The target was the nitrogen regulatory protein P-II.

Target sequence: MKLITAVVQPHAVQAVTDSLREYGVSGLTVTEVAGYGRQGGHTEVYRGAEYDIDTIPKAKIEVIADDPAQEDIIDLIVAASRSGRIGDGKVWVTDVHTVVRVRTGERGADAV

Starting minibinder sequence: RSIYLDYLLKQLEKPELTKEELIMAGGVAILYFKQNPNEESERIAEQVRERLEKAADDGDKEIHRLISIIERLLERYRQ

The predicted pose of the binder on its target:
Amino acid sequence: MKLITAVVQPHAVQAVTDSLREYGVSGLTVTEVAGYGRQGGHTEVYRGAEYDIDTIPKAKIEVIADDPAQEDIIDLIVAASRSGRIGDGKVWVTDVHTVVRVRTGERGADAV
Amino acid sequence: RSIYLDYLLKQLEKPELTKEELIMAGGVAILYFKQNPNEESERIAEQVRERLEKAADDGDKEIHRLISIIERLLERYRQ
């Protein structure tokens, strides 16, 4: 099993989730995050806000998938989030040793 | 406090936003509203939609897409 993680622009999330749903992905999580990249954040001091001076909003998408599906999912995320501009984001994959569906105790591919 | 809410409030204080800033705000407003569907997030999403409409040219496909998404979300919420 693989954990596919993407950090993308917030406005790309709807297109990514629509593409993955059409492919047959049954579930994913979206997390609000803050980040910076090659744009180099223009540091703007905002009084009353103690966070995000050097960062901007991004969205983190996490999908658990079988090894055979990972390349298709990567391609779909990249296609849906690419604008060709700096800040489009990144996708990476990590191995997952164990997946368990909390409701049923099903393991591995049956848990997804 | 939500990173998304802080960003939206900061951007809405500005009298003018670039198209790139509006695309970012549109995406953030959609995600924030989906995660927190209430009167506050509805009002914020409506304000962002209004600014997106004011800035949009016919060829601004991403801006028009964001407007459409916001309109559908708000319509469903108000039902």
């Amino acid at each position: 099993m693989k954990l596919i993680t993407a950090v993308v622009q917030p406005h790309a999330v709807q297109a990514v989730t629509d593409s993955l749903r059409e492919y047959g992905v049954s579930g994913l999580t979206v997390t609000e995050v803050a980040g910076y990249g090659r744009q180099g954040g223009h540091t703007e001091v905002y009084r009353g806000a103690e966070y995000d001076i050097d960062t901007i909003p991004k969205a983190k998408i996490e999908v658990i998938a079988d090894d055979p599906a990972q390349e298709d999912i990567i391609d779909l995320i990249v296609a849906a989030s690419r604008s060709g501009r700096i800040g489009d984001g990144k996708v990476w994959v990590t191995d997952v040793h164990t997946v368990v569906r909390v409701r049923t105790g099903e393991r591995g591919a049956d848990a997804v | 406090r939500s990173i998304y809410l802080d960003y939206l409030l900061k951007q809405l204080e500005k009298p003018e936003l670039t198209k790139e800033e509006l695309i970012m705000a549109g995406g953030v407003a959609i995600l924030y509203f989906k995660q927190n569907p209430n009167e506050e997030s509805e009002r914020i999403a409506e304000q962002v939609r209004e600014r997106l409409e004011k800035a949009a040219d016919d060829g601004d496909k991403e801006i028009h897409r964001l407007i459409s998404i916001i309109e559908r979300l708000l319509e469903r919420y108000r039902q």

All structures and changes in binding described here were predicted by computation, not measured.

## Variant 1: Glu20Leu

Glu20Leu, in helix 2 of the binder, ranked about level with the starting design, which remained the reference, the best design so far. Glu20 had formed a salt bridge with target Arg85, and leucine rested against the same arginine without pairing with its charge. Either the salt bridge contributed little or the nonpolar contact made up for it.

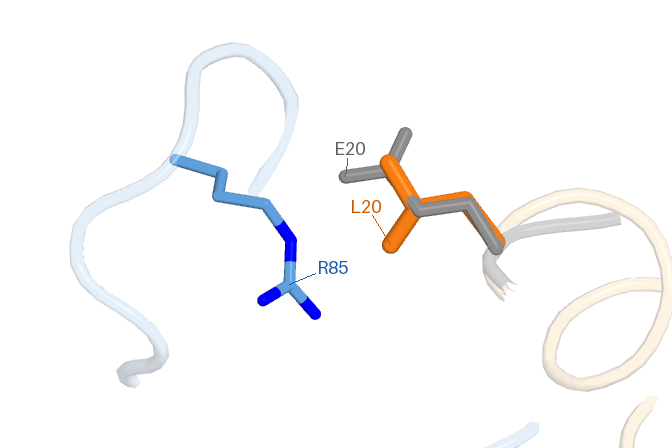
Glu20Leu and target Arg85, with the old side chain in gray, the new one in orange and the target residue in blue. Only one of the repeated predictions is pictured each time, with dashes for its possible hydrogen bonds; the text counts only contacts that most of the models share.

## Variant 2: Gln35Val

Predicted affinity was essentially unchanged by Gln35Val, also in helix 2. The glutamine had only grazed target Val30 and Glu32, and the shorter valine made no persistent contact with the target. Little seemed to depend on so marginal an interaction, and the mutation was not kept.

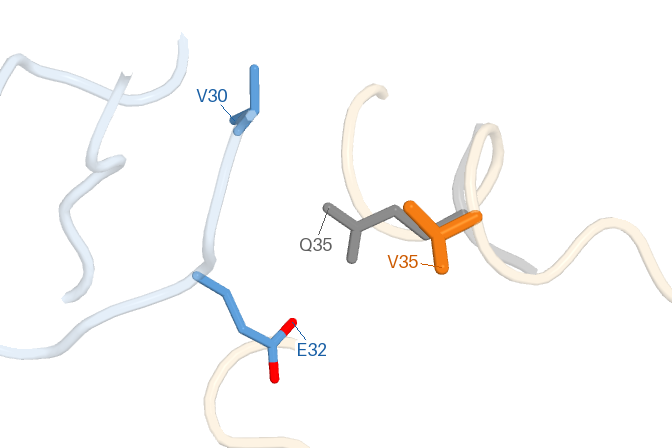
Gln35Val, shown with target Val30 and Glu32.

## Variant 3: Tyr4Glu

With Tyr4Glu, in helix 1, predicted affinity fell. Binder Tyr4 had lain against target Glu32 and Pro57, with a backbone hydrogen bond to Glu32 and a hydrogen bond to the main chain of target Lys58. The variant could not be placed reliably on the target. Removing the ring and bringing a negative charge near Glu32 were both plausible causes, and tyrosine was retained.

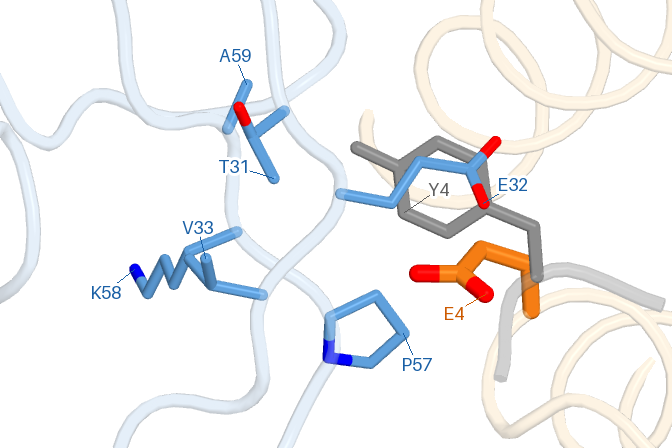
Tyr4Glu among target residues including Glu32, Pro57 and Lys58.

## Variant 4: Lys34Gln

The helix 2 mutation Lys34Gln left the modelled interaction about as strong as before. Lysine had donated a hydrogen bond to target Gln14, whereas glutamine scarcely reached that residue. Surface hydrogen bonds compete with water and often yield little net energy, which may explain the tolerance. The reference stayed the same.

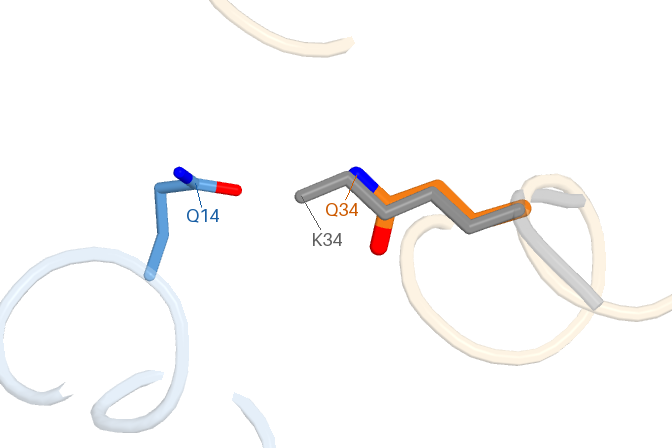
Lys34Gln beside target Gln14.

## Variant 5: Glu13Lys

Glu13Lys reversed a charge in helix 1 with no appreciable effect on predicted affinity. Neither side chain made lasting contact with the target, and there was no sign that the charge mattered at longer range. The mutation was set aside.

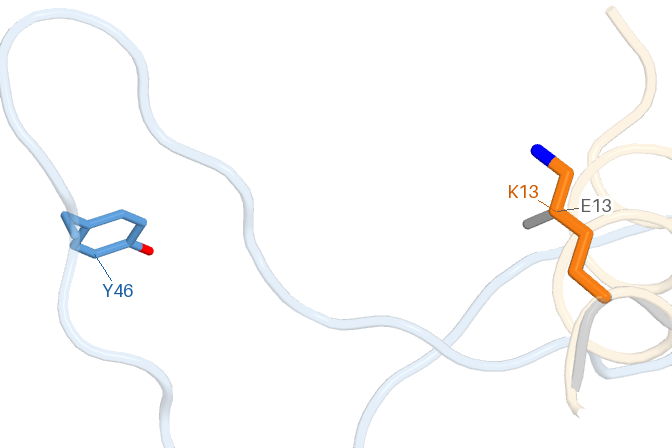
Glu13Lys, with target Tyr46 drawn.

## Variant 6: Glu13Gln

Glu13Gln, a neutral replacement at the same site, ranked alongside the reference and was not adopted. Like glutamate, glutamine had no steady partner on the target. Negative, positive and neutral side chains had thus fared alike, as expected of a position outside the interface.

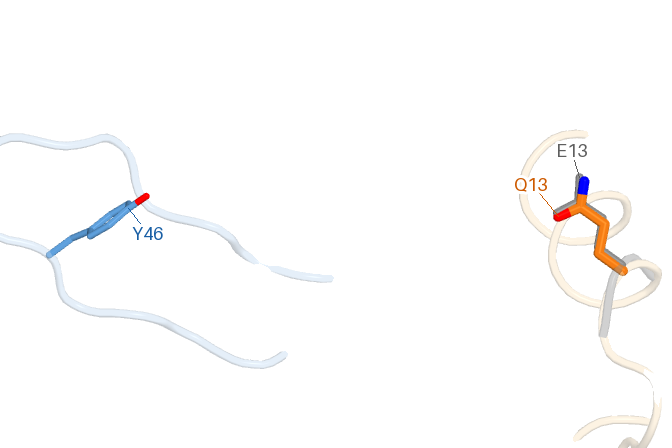
Glu13Gln, shown with target Tyr46.

## Variant 7: Ile69Thr

In helix 4, Ile69Thr made no clear difference to predicted affinity. Isoleucine had leaned on target Gln14, and the smaller, more polar threonine gave up that contact. Together with Lys34Gln, this suggested that individual contacts with Gln14 were dispensable. The reference kept its isoleucine.

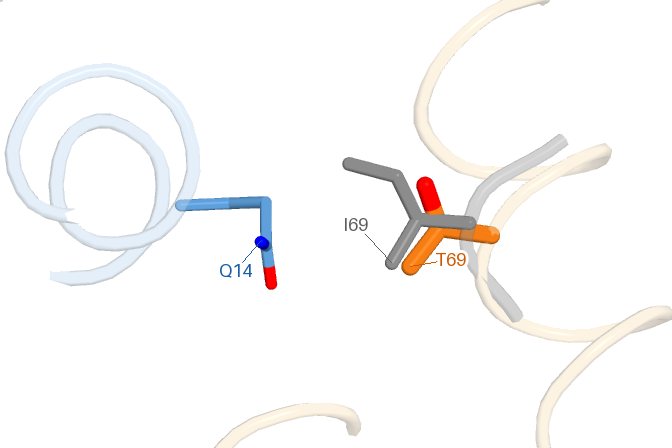
Ile69Thr and target Gln14.

## Variant 8: Gln35Met

The modelled interface improved with Gln35Met. Where glutamine had only brushed target Val30 and Glu32, methionine settled against Val30, on a strand of the target. Since valine at this binder position had brought no gain, hydrophobicity alone seemed insufficient, and the long, flexible methionine probably supplied the necessary reach. This variant became the reference.

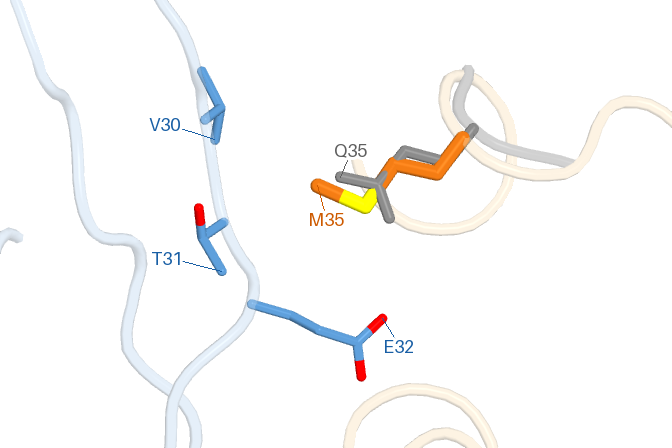
Gln35Met with target Val30, Thr31 and Glu32.

## Variant 9: Met24Gln

Met24Gln, in helix 2 of the new reference, left predicted affinity about where it was. Methionine had touched target Pro10 and Pro57. Glutamine preserved the Pro10 contact and formed a hydrogen bond to the backbone of Pro57. That bond may have just offset the lost nonpolar contact and the cost of taking an amide out of water. The mutation was not carried forward.

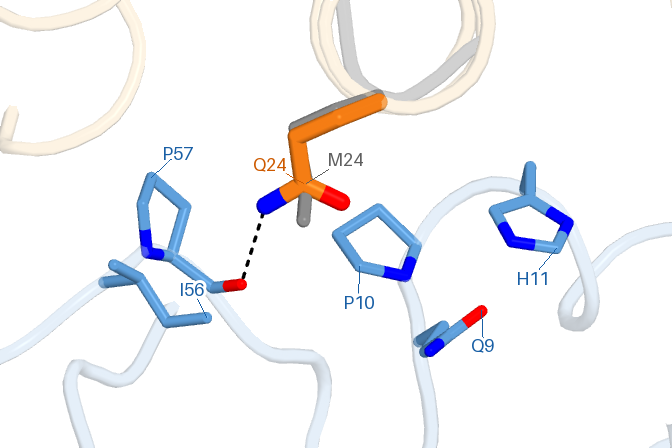
Met24Gln among target residues including Pro10 and Pro57.

## Variant 10: Tyr7Val

Predicted affinity rose when Tyr7Val was introduced in helix 1. Both side chains lay against target Pro57, and elsewhere binder Met24 lost its contact with target Pro10, so the contacts did not explain the gain. A compact aliphatic group may simply have fitted beside Pro57 more easily than a phenol ring. Tyr7Val/Gln35Met became the reference.

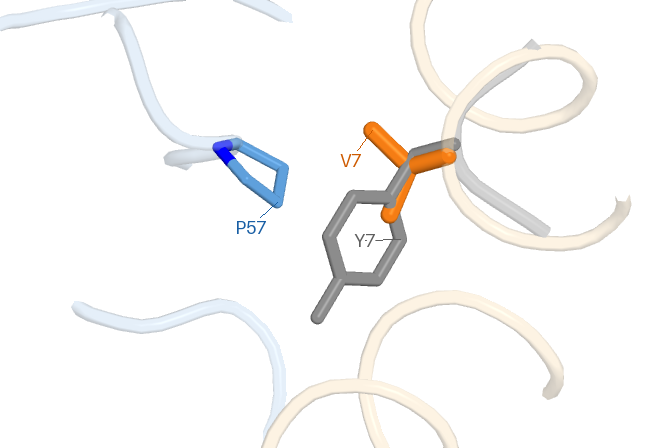
Tyr7Val beside target Pro57.

## Variant 11: Leu66Phe

Leu66Phe, in helix 4, ranked far lower than the reference and was discarded. Phenylalanine met target His11, as leucine had, but other contacts shifted. Binder Ile3 gained target Pro57 and binder Met24 regained target Pro10, while binder Val28 lost its hold on Pro57. The larger ring may have altered how the helices sat on the target, at a cost that the new contacts did not repay.

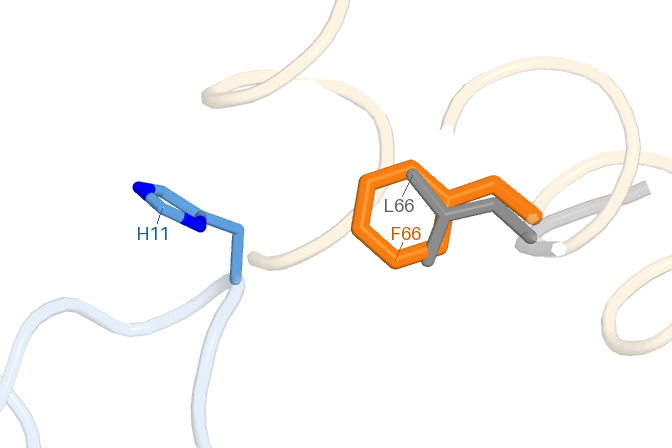
Leu66Phe and target His11.

## Variant 12: Met24Gln

Made this time in the Tyr7Val/Gln35Met reference, Met24Gln weakened the modelled interaction. Both methionine and glutamine touched target Pro57, but glutamine showed neither the hydrogen bond nor the target Pro10 contact seen in variant 9. Binder Leu66 also parted from target His11. An amide without a partner may account for a previously neutral mutation becoming costly once Val7 was present. Methionine stayed.

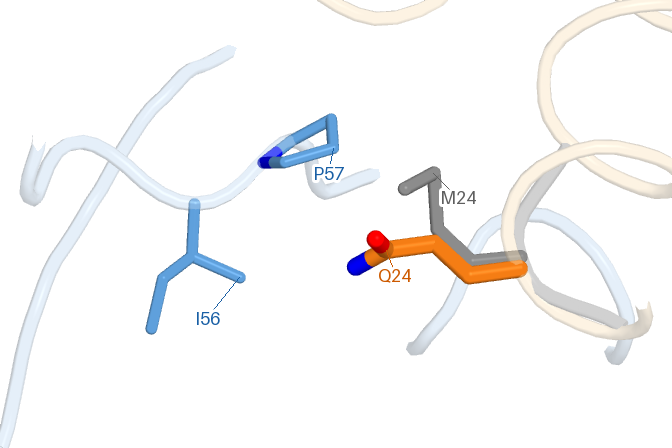
Met24Gln with target Ile56 and Pro57.

## Variant 13: Leu31Trp

The modelled interface deteriorated sharply with Leu31Trp, in helix 2. Leucine had nestled against the nonpolar side chains of target Pro10 and Val13, whereas the tryptophan variant had no dependable binding arrangement. The indole was probably a poor fit for the space that leucine filled, and the mutation was rejected.

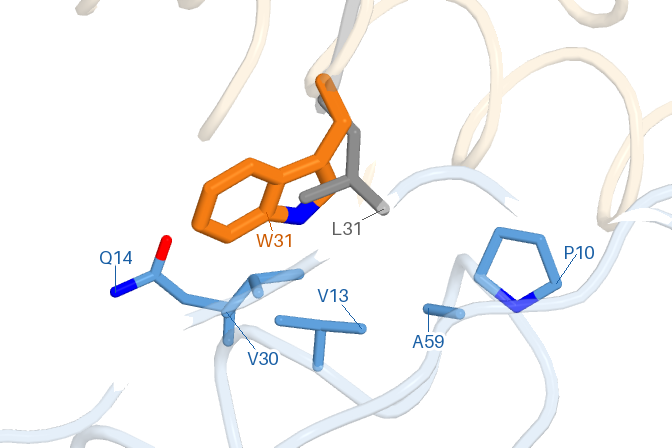
Leu31Trp among target residues including Pro10, Val13 and Val30.

## Variant 14: Tyr4Arg

Predicted affinity was much lower for Tyr4Arg. In the reference, the tyrosine still lay against target Glu32 and Pro57 and hydrogen-bonded to the backbone of target Lys58. With arginine, the binder's placement became uncertain. Although arginine could in principle pair with Glu32, replacements of either charge had now ranked lower, pointing to a need for the tyrosine's flat ring and hydrogen bonding. Tyr4 was kept.

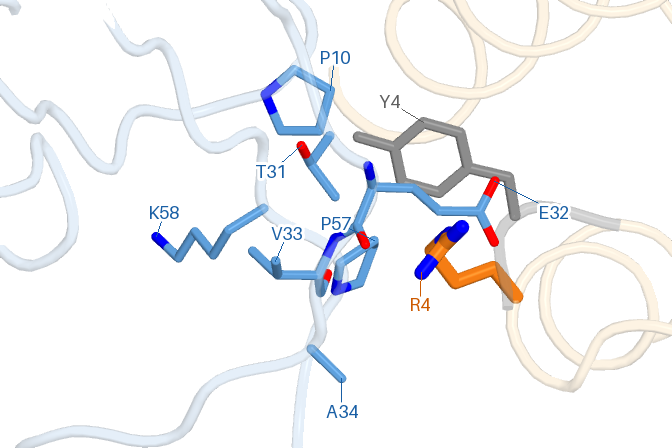
Tyr4Arg laid onto the earlier design's pose, with target residues including Glu32, Pro57 and Lys58.

## Variant 15: Arg65Tyr

Arg65Tyr, in helix 4, had little effect on the ranking. Arginine had donated a hydrogen bond to the backbone of target His11, while tyrosine only skimmed target Gln14, Ala15 and Asp18. This appeared to be another polar contact that could be surrendered cheaply, but the exchange offered no advantage and the reference stood.

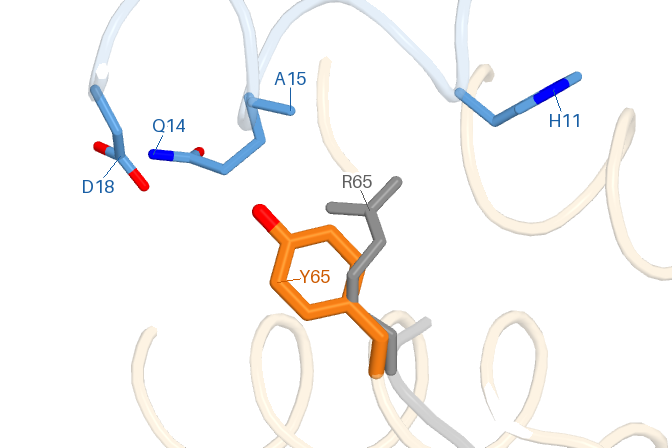
Arg65Tyr with target His11, Gln14, Ala15 and Asp18.

## Variant 16: Leu8Ala

The modelled interaction grew stronger with Leu8Ala, in helix 1. Neither leucine nor alanine was in steady contact with the target, yet new contacts appeared elsewhere: binder Ile3 with target Pro57, binder Tyr4 with target Lys58, and binder Met24 with target Pro10. The effect was presumably indirect, with the smaller side chain allowing helices 1 and 2 to settle more closely on the target. The mutation joined the reference.

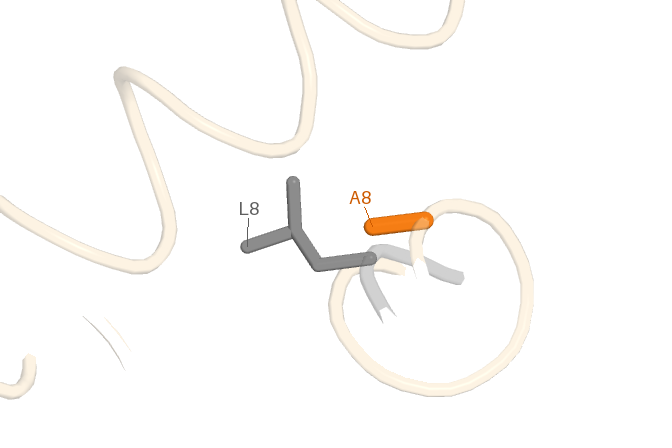
Leu8Ala, with no target residue near enough to be drawn.

## Variant 17: Ile23Val

Predicted affinity held steady with Ile23Val, in helix 2. Valine, shorter by a carbon but likewise β-branched, maintained the contact that isoleucine had made with target His11. The extra carbon seemed to add little, and the reference was left as it was.

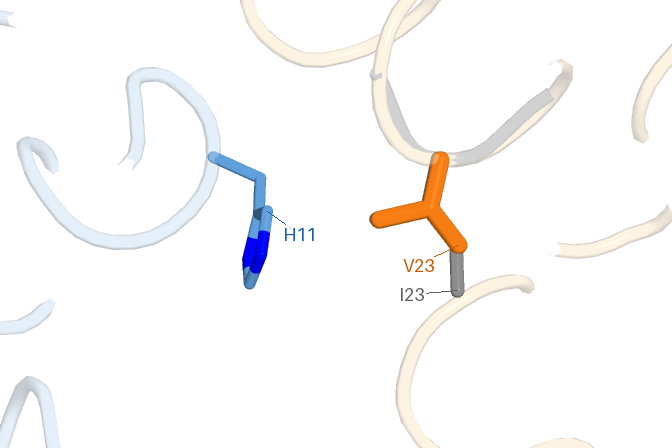
Ile23Val beside target His11.

## Variant 18: Leu31Phe

With Leu31Phe, predicted affinity fell steeply. Leucine's fit against target Pro10 and Val13 gave way to a complex that could not be modelled with confidence. Phenylalanine is strongly hydrophobic and smaller than tryptophan, so the result suggested that even a modest rigid ring was the wrong shape here. The mutation was dropped.

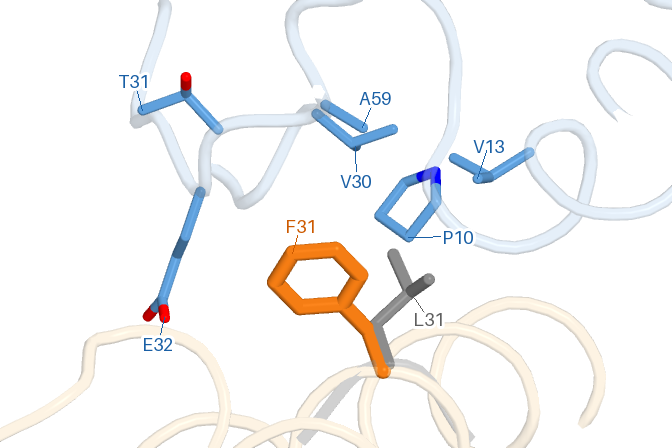
Leu31Phe among target residues including Pro10, Val13 and Ala59.

## Variant 19: Leu31Ser

Leu31Ser put a small polar residue at the same position and ranked far lower. Again no trustworthy bound structure emerged. Crowding was an unlikely cause this time, and serine more probably lacked the nonpolar surface to cover target Pro10 and Val13. The site appeared to require both hydrophobicity and a particular size and shape, and leucine remained.

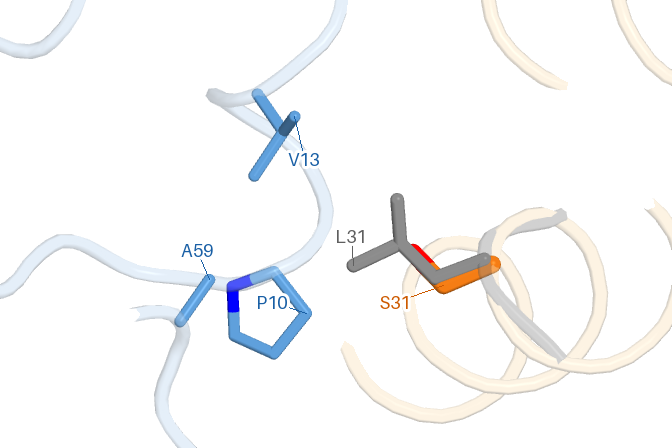
Leu31Ser with target Pro10, Val13 and Ala59.

## The final design

The best design overall was Tyr7Val/Leu8Ala/Gln35Met. It ranked far higher than the starting design, and its interface was predicted with confidence.

Final sequence: RSIYLDVALKQLEKPELTKEELIMAGGVAILYFKMNPNEESERIAEQVRERLEKAADDGDKEIHRLISIIERLLERYRQ

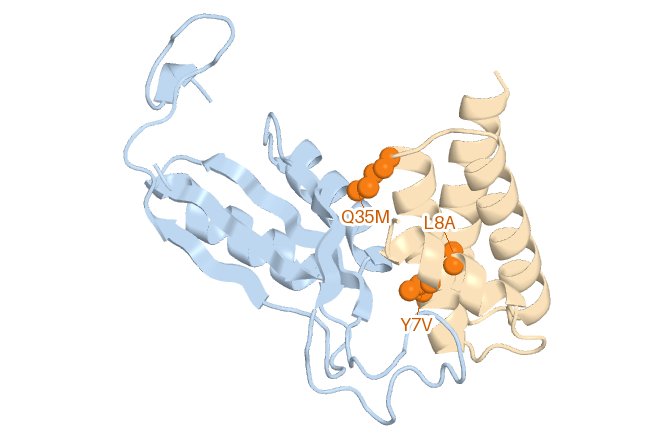
The whole final complex, with the target in pale blue, the binder in pale orange and the side chains that differ from the start as orange spheres.

## What the target wants from a binder

The predictions favored a binder that covered target Pro10, Val13, Val30 and Pro57 with closely fitted nonpolar side chains, while binder Ser2, Ile3 and Tyr4 hydrogen-bonded to target Glu32. Binder Tyr4 and Leu31 appeared to carry the interface. Position 4 favored tyrosine, lying against target Glu32, Pro57 and Lys58 and bonding to the Lys58 backbone. Position 31 favored a medium-sized aliphatic side chain against target Pro10 and Val13.

Around these anchors, the models preferred a long nonpolar residue at binder position 35 to reach target Val30, a compact one at 7 beside target Pro57, and a small one at 8, away from direct contact. Methionine was the safer choice at 24, where it shared the two target prolines with binder Val28, and leucine suited 66, against target His11. Binder positions 13, 20, 23, 34, 65 and 69 tolerated the single replacements tried, without a predicted gain.

The changes to avoid, by these predictions, were a charged residue at binder position 4, an aromatic ring at 31 or 66, a small polar residue at 31, and an amide at 24 with no hydrogen-bond partner on the target.